Side-chain replacements in a nanobody against a Zunongwangia DUF1508 protein

The target was a DUF1508 domain-containing protein from Zunongwangia.

Target sequence: MYFKIYKESVGVFRFEFETVHGSFLFKGIGAFRSVDHCMKGITYFKSQSMYDSFFSRETDSGDNPYFLLVDQAGKRLGISDIYSSFTLMEQDINDLKNQIYAAPVEVILE

Starting nanobody, numbered sequentially along the chain: QVQLQESGGGLVQAGGSLRLSCAASGRTSSLGAMGWFRQAPGKEREFVAAVFWLGGFTYYADSVKGRFTISRDNAKNTVFLQMNSLKPEDTAVYYCAGRPPGIRGLEPESYAYWGKGTQVTVSS

Computed backbone of the complex, before any changes:
Amino acid sequence: MYFKIYKESVGVFRFEFETVHGSFLFKGIGAFRSVDHCMKGITYFKSQSMYDSFFSRETDSGDNPYFLLVDQAGKRLGISDIYSSFTLMEQDINDLKNQIYAAPVEVILE
Amino acid sequence: QVQLQESGGGLVQAGGSLRLSCAASGRTSSLGAMGWFRQAPGKEREFVAAVFWLGGFTYYADSVKGRFTISRDNAKNTVFLQMNSLKPEDTAVYYCAGRPPGIRGLEPESYAYWGKGTQVTVSS
């Protein structure tokens, strides 16, 4: 599992947390101005990942579960893909709590 | 069940543009992502682009990055592929595809719902 920072266009950077190429567990919400800006967000995620309150459990309009990563004020910082069940979502949240702190960061500048 | 219908294909000169549309109908709550694939004669179906329902994130094949843009009209359950700077190599049947919630990956096997395809022909 690892973070990926990538450049989407000039002055526009994004990051995500991945297990398989083309597959993500969550993405950082919004566009970032630099690699350093992305790194600050990732550092914050690593610092908060042990707290269950960092993970907000949600459902979409079709009752499909997903989760948000939220700061102490409730600001949405990260978002998962949709799950087919709450059980699968909670399993991934548990794995994230155990692995995200030590996860490496890969930077892709193209 | 989800039904997908493509439109907007046709013949265009190299360097030109086309916009494909894919209308989704039926149980659209059974979609987690939609994408476009293409198949040229004698070749395997290949990934072109995808948009995720949640968050609106997009992915592109390297061969189309910077030239194609995928987008979604949430109100109409419609996905678009804007194709600019078209090349003869882009000639193919373009398929719209839908991926259920909880499925991961961008390979054709990850998609449960398929349109019938629309022909795009780029003349030199």
């Amino acid at each position: 599992m690892y973070f990926k920072i990538y450049k989407e266009s000039v002055g526009v950077f994004r990051f995500e947390f991945e297990t398989v190429h083309g597959s993500f567990l969550f993405k950082g919400i919004g566009a970032f101005r630099s690699v350093d800006h992305c790194m600050k967000g990732i550092t914050y995620f690593k610092s908060q990942s042990m707290y269950d309150s960092f993970f907000s459990r949600e459902t979409d309009s079709g009752d499909n579960p997903y989760f948000l990563l939220v700061d102490q004020a409730g600001k949405r910082l990260g978002i998962s893909d949709i799950y087919s069940s709450f059980t699968l979502m909670e399993q991934d949240i548990n794995d994230l709590k155990n692995q995200i702190y030590a996860a490496p960061v890969e930077v892709i500048l193209e | 069940q989800v039904q997908l219908q493509e439109s907007g294909g046709g013949l265009v000169q190299a360097g030109g543009s086309l916009r494909l549309s894919c209308a989704a109908s039926g149980r659209t709550s059974s979609l987690g992502a939609m994408g476009w694939f293409r198949q040229a004669p004698g070749k395997e179906r290949e990934f072109v682009a995808a948009v995720f329902w949640l968050g609106g994130f997009t992915y592109y094949a390297d061969s189309v990055k910077g030239r194609f843009t995928i987008s979604r009209d949430n109100a109409k359950n419609t996905v678009f592929l804007q194709m600019n700077s078209l090349k003869p190599e882009d000639t193919a049947v373009y398929y719209c595809a839908g991926r259920p919630p909880g499925i991961r990956g961008l390979e054709p096997e990850s998609y449960a719902y398929w349109g019938k395809g629309t022909q795009v022909t780029v003349s030199s």

All structures and binding outcomes were predicted in silico, and none was measured.

Trial 1 made F52L in CDR2, and the variant was predicted to bind better than the starting nanobody. F52 had lain against target F24 and D81, whereas leucine touched only F24. Elsewhere, binder R104 gained contact with target S23, and binder Y59 lost its hydrogen bond to target E16. A smaller hydrophobic group may have fitted more easily beside F24. This variant became the baseline.

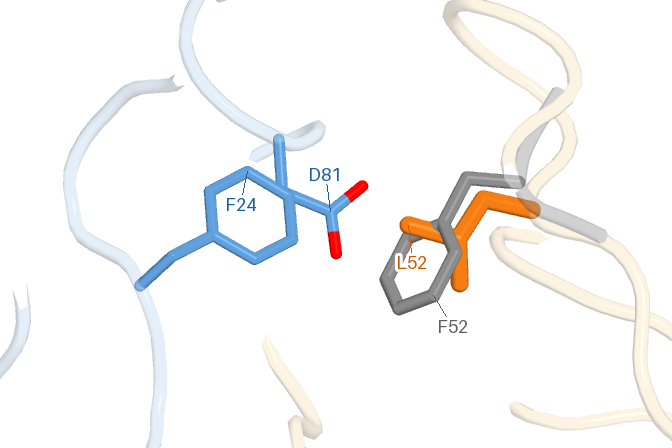
F52L beside target F24 and D81, with the old side chain in gray, the new one in orange and target residues in blue. Dashes in these pictures mark polar contacts in a single prediction; the text goes by what most predictions agree on, which may be fewer bonds.

Trial 2 tested F57Y in CDR2, and the modelled interaction became far weaker. F57 had rested on target K27 and I79, but the variant could not be placed reliably, leaving the effect of the added hydroxyl unexplained. F57 was retained.

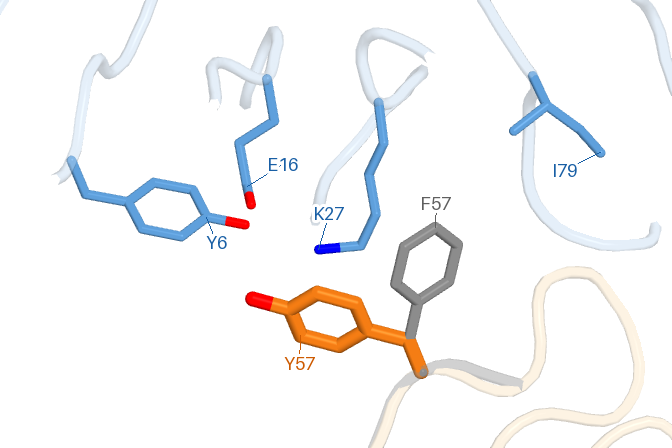
F57Y, overlaid on the earlier pose, near target Y6, E16, K27 and I79.

In trial 3, G102L in CDR3 was predicted to bind much worse and was discarded. G102 had formed a backbone-to-backbone hydrogen bond with target I82. No dependable complex emerged with leucine, possibly because such a close backbone approach left little room for a bulky side chain.

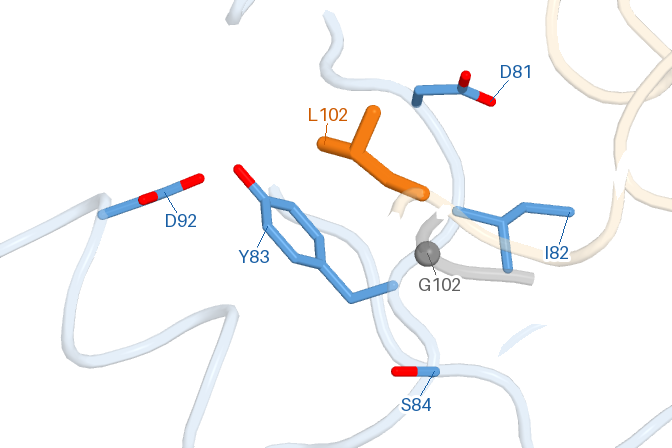
G102L near target D81, I82, Y83, S84 and D92.

Trial 4, R104F in CDR3, greatly weakened the modelled interaction. Arginine had contacted target S23, formed a salt bridge with D81 and hydrogen-bonded to the I82 backbone. Phenylalanine offers neither the charge nor the side-chain donors, which probably explained why the variant found no convincing binding mode. R104 stayed.

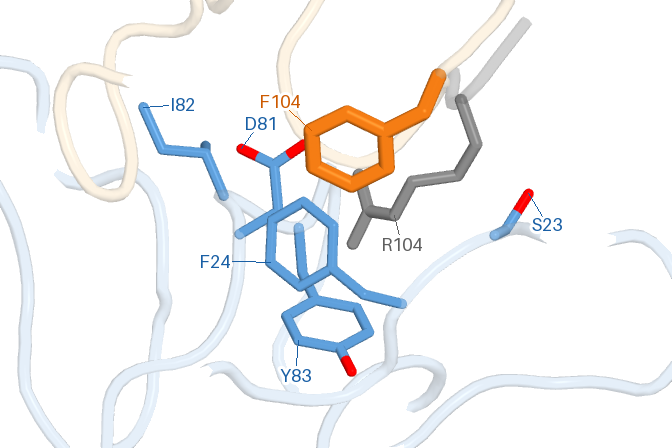
R104F, overlaid on the earlier pose, near target S23, F24, D81 and I82.

With P101T in CDR3, trial 5 gave far worse predicted binding. Proline had sat against target N64 and I82, while the threonine variant's placement was uncertain. A hydroxyl group may have been unwelcome beside the nonpolar I82, and the baseline kept P101.

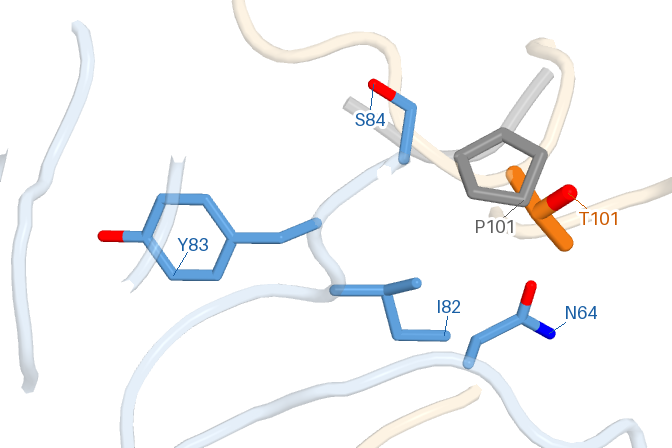
P101T beside target N64, I82, Y83 and S84.

Trial 6 introduced S29G in CDR1, and the modelled interaction grew stronger. Both residues hydrogen-bonded to target N64 through their backbone, so the contacts did not explain the gain, although glycine may have allowed a more relaxed loop conformation. The baseline became S29G/F52L.

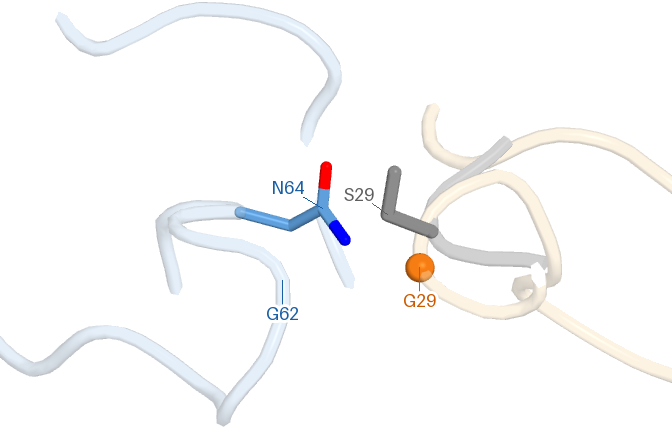
S29G near target G62 and N64.

Trial 7 applied F57Y to this baseline, and the variant was predicted to bind far worse. Phenylalanine's packing against target K27 and I79 again gave way to an uncertain arrangement that offered no structural explanation. The replacement was dropped.

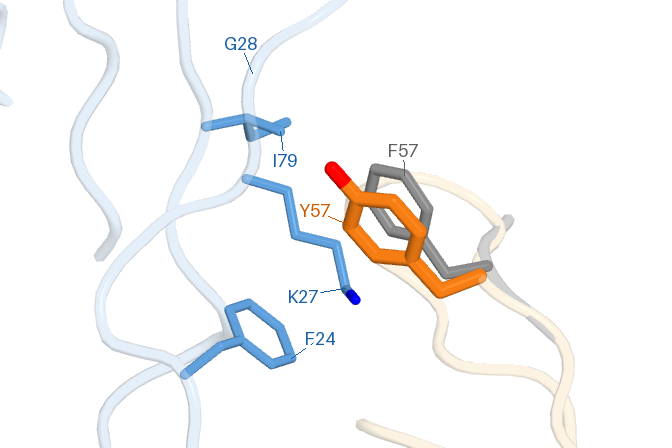
F57Y, overlaid on the earlier pose, near target F24, K27, G28 and I79.

In trial 8, L54E in CDR2 made the modelled interaction much weaker. Leucine had nestled among target Y66, I79, D81 and I82, and the variant had no reliable pose. Glutamate would presumably have brought a negative charge into a largely hydrophobic patch, next to the like-charged D81. L54 was kept.

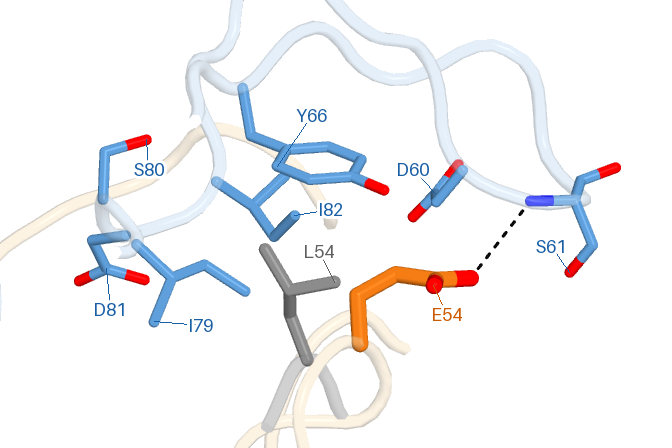
L54E among target residues including Y66, I79, D81 and I82.

Trial 9, P101A, left predicted binding about the same. Alanine preserved proline's contacts with target N64 and I82, suggesting that a small nonpolar side chain sufficed and that the ring was dispensable. The baseline did not change.

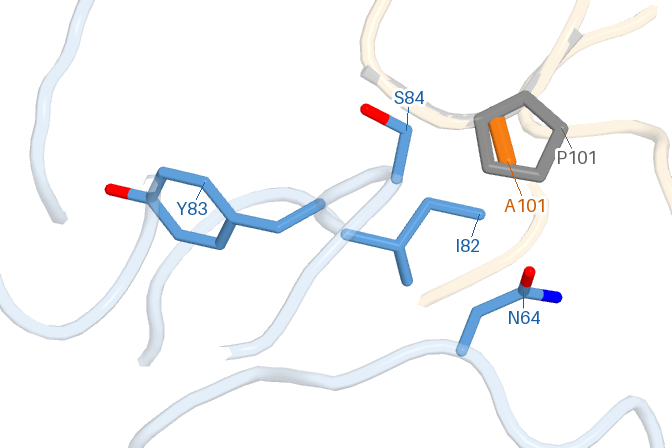
P101A beside target N64, I82, Y83 and S84.

L52R followed in trial 10 and was predicted to bind far worse. Leucine had packed against target F24, whereas the arginine variant could not be positioned with confidence. A long, charged side chain probably suited this aromatic surface less than either hydrophobic residue had. L52 remained.

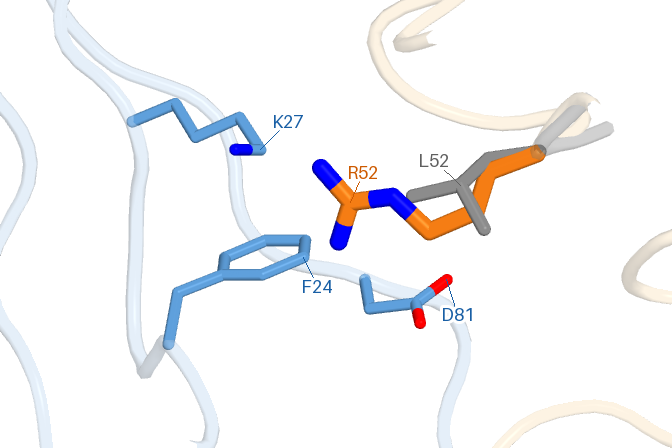
L52R, overlaid on the earlier pose, near target F24, K27 and D81.

Trial 11 made G32S in CDR1, and the modelled interaction became far stronger. Glycine had only grazed target D81 and I82, but serine packed against I82, while binder L54 lost its contact with D81. The small side chain plausibly filled a gap beside I82. S29G/G32S/F52L was carried forward as the baseline.

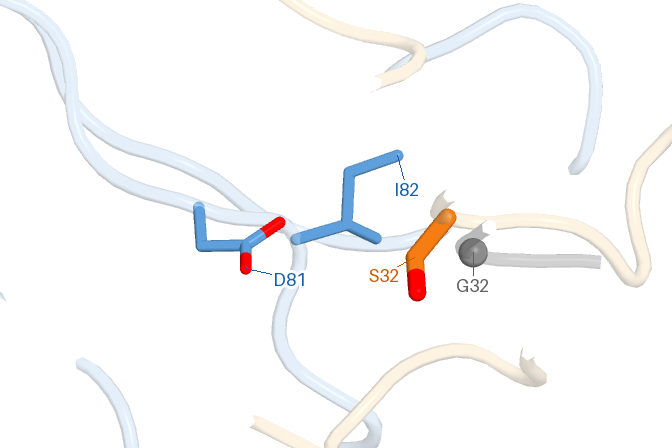
G32S next to target D81 and I82.

In trial 12, F57Y on the new baseline left the modelled interaction essentially unchanged and was not adopted. Tyrosine lay against target K27 and I79, as phenylalanine had. Only G32S distinguished this variant from that of trial 7, so S32 may have secured the interface enough to tolerate the hydroxyl.

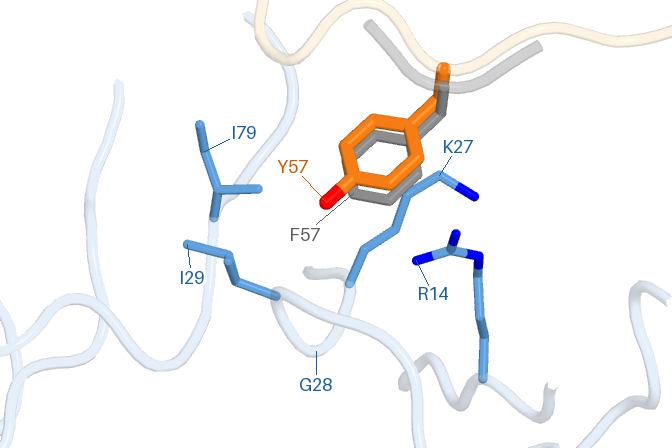
F57Y near target R14, K27, G28, I29 and I79.

Trial 13 tested L31I in CDR1, with no appreciable change in predicted binding. Both isomers merely brushed target I82, consistent with a peripheral position where side-chain shape mattered little. L31 was retained.

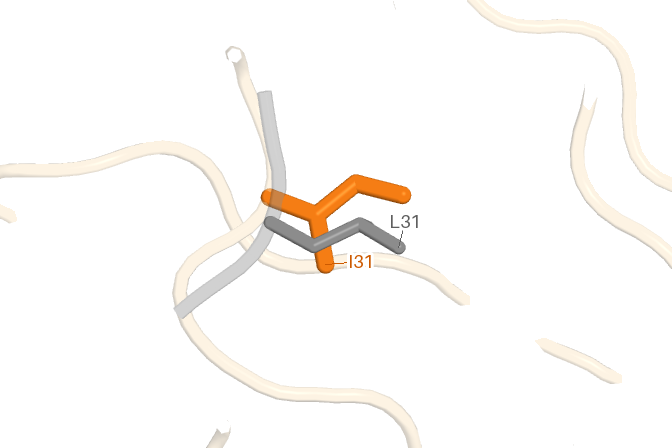
L31I, with no target residue close enough to be drawn.

G102Y, in trial 14, was predicted to bind much worse and was set aside. Tyrosine kept the backbone hydrogen bond with target I82 and added packing against target Y83 and L88. Binder Y59 also gained contact with target K27, and binder R104 a hydrogen bond to the target F24 backbone. However, R104 lost its salt bridge with target D81, and binder P101 lost contact with target N64. Accommodating the ring apparently disturbed interactions worth more than those it added.

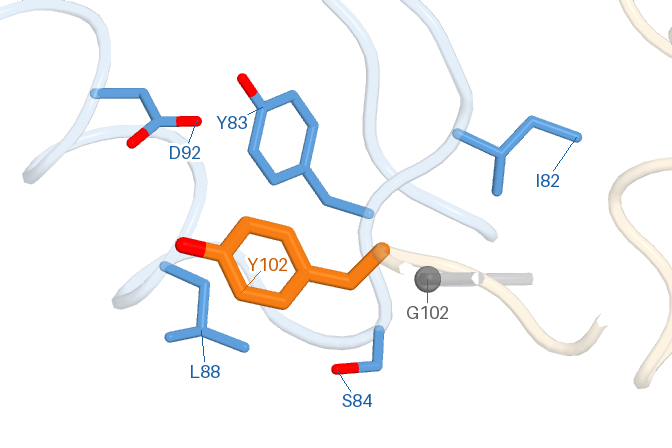
G102Y near target I82, Y83, S84, L88 and D92.

Trial 15 introduced F57D, which sharply weakened the modelled interaction. Aspartate still touched target K27 and formed a salt bridge with it, but no longer reached I79. The ion pair seemed a poor substitute for the ring's hydrophobic packing, and F57 stayed.

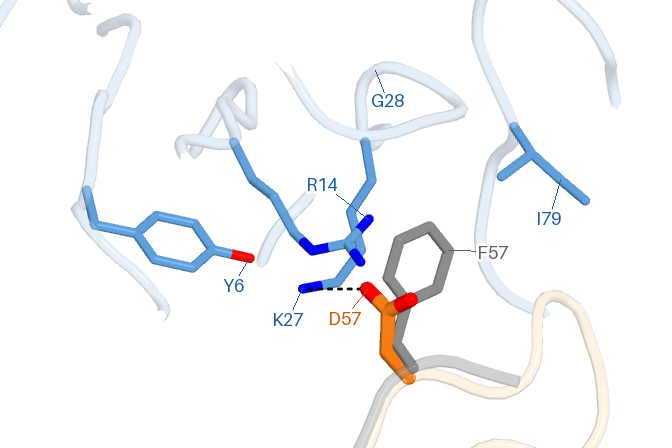
F57D near target Y6, R14, K27, G28 and I79.

In trial 16, L31Y was predicted to bind about as well as the baseline and was not kept. Like leucine, tyrosine made only marginal contact with target I82. Binder R104 lost its contact with target S23 at no evident cost.

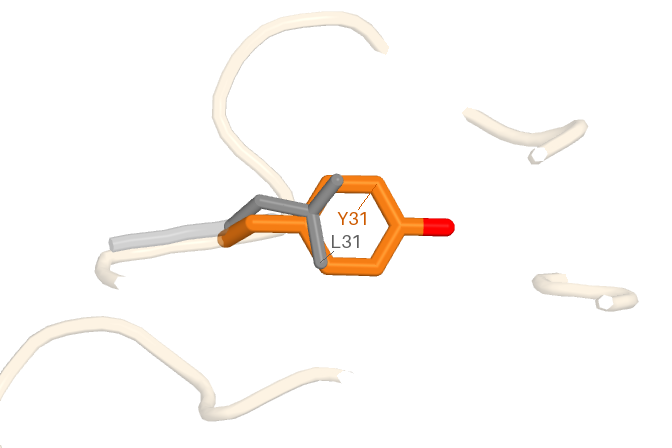
L31Y, with no target residue near enough to be shown.

Trial 17 made P101S, and predicted binding was far worse, so proline remained. Its packing against target N64 and I82 gave way to a poorly defined complex. Since serine and threonine were both unfavorable while alanine was tolerated, the hydroxyl was a likelier cause than size or loss of the ring.

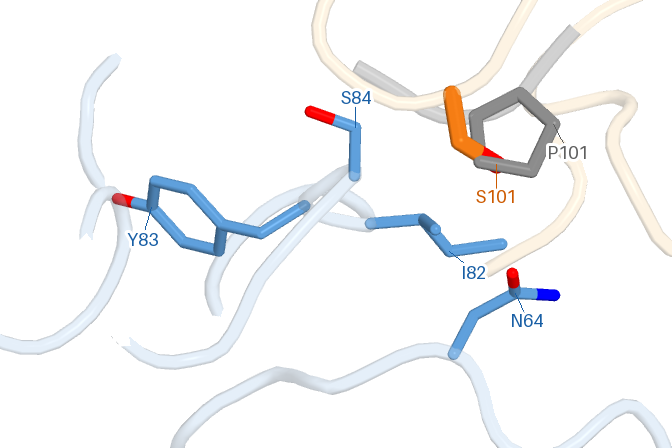
P101S beside target N64, I82, Y83 and S84.

The best design overall was S29G/G32S/F52L, which had a confidently modelled interface and was predicted to bind far better than the starting nanobody.

Final sequence: QVQLQESGGGLVQAGGSLRLSCAASGRTGSLSAMGWFRQAPGKEREFVAAVLWLGGFTYYADSVKGRFTISRDNAKNTVFLQMNSLKPEDTAVYYCAGRPPGIRGLEPESYAYWGKGTQVTVSS

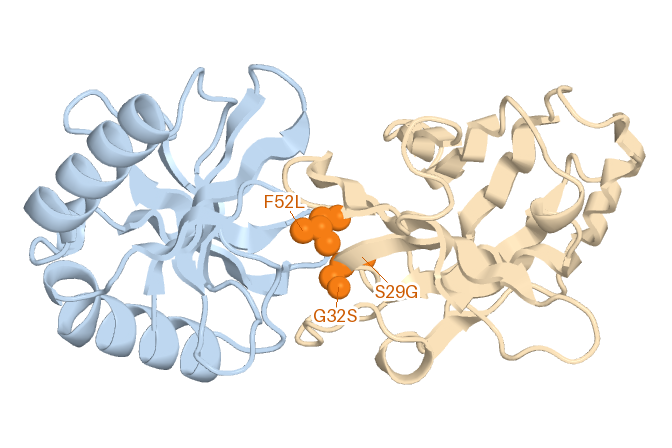
The whole final complex, with the target in pale blue, the binder in pale orange and the S29G/G32S/F52L replacements as orange spheres.

Taken together, the predictions favored a binder built around target D81 and I82. Binder R99 and R104 supplied positive charges for D81, while binder S32, L54 and P101 packed around I82 and G102 paired with its backbone. Binder Y59 hydrogen-bonded to target K27, although it, like R99, was never varied. The preferred side chains were leucine at 52 against target F24, a hydrophobic residue at 54, and an aromatic ring at 57 over target K27 and I79, with phenylalanine more dependable than tyrosine. Glycine was favored at 29 and 102, serine at 32, and proline or alanine at 101, whereas position 31 accepted both alternatives tried. The predictions disfavored the charged residues tried at 52, 54 and 57, a hydroxyl at 101, bulk at 102 and loss of the arginine at 104.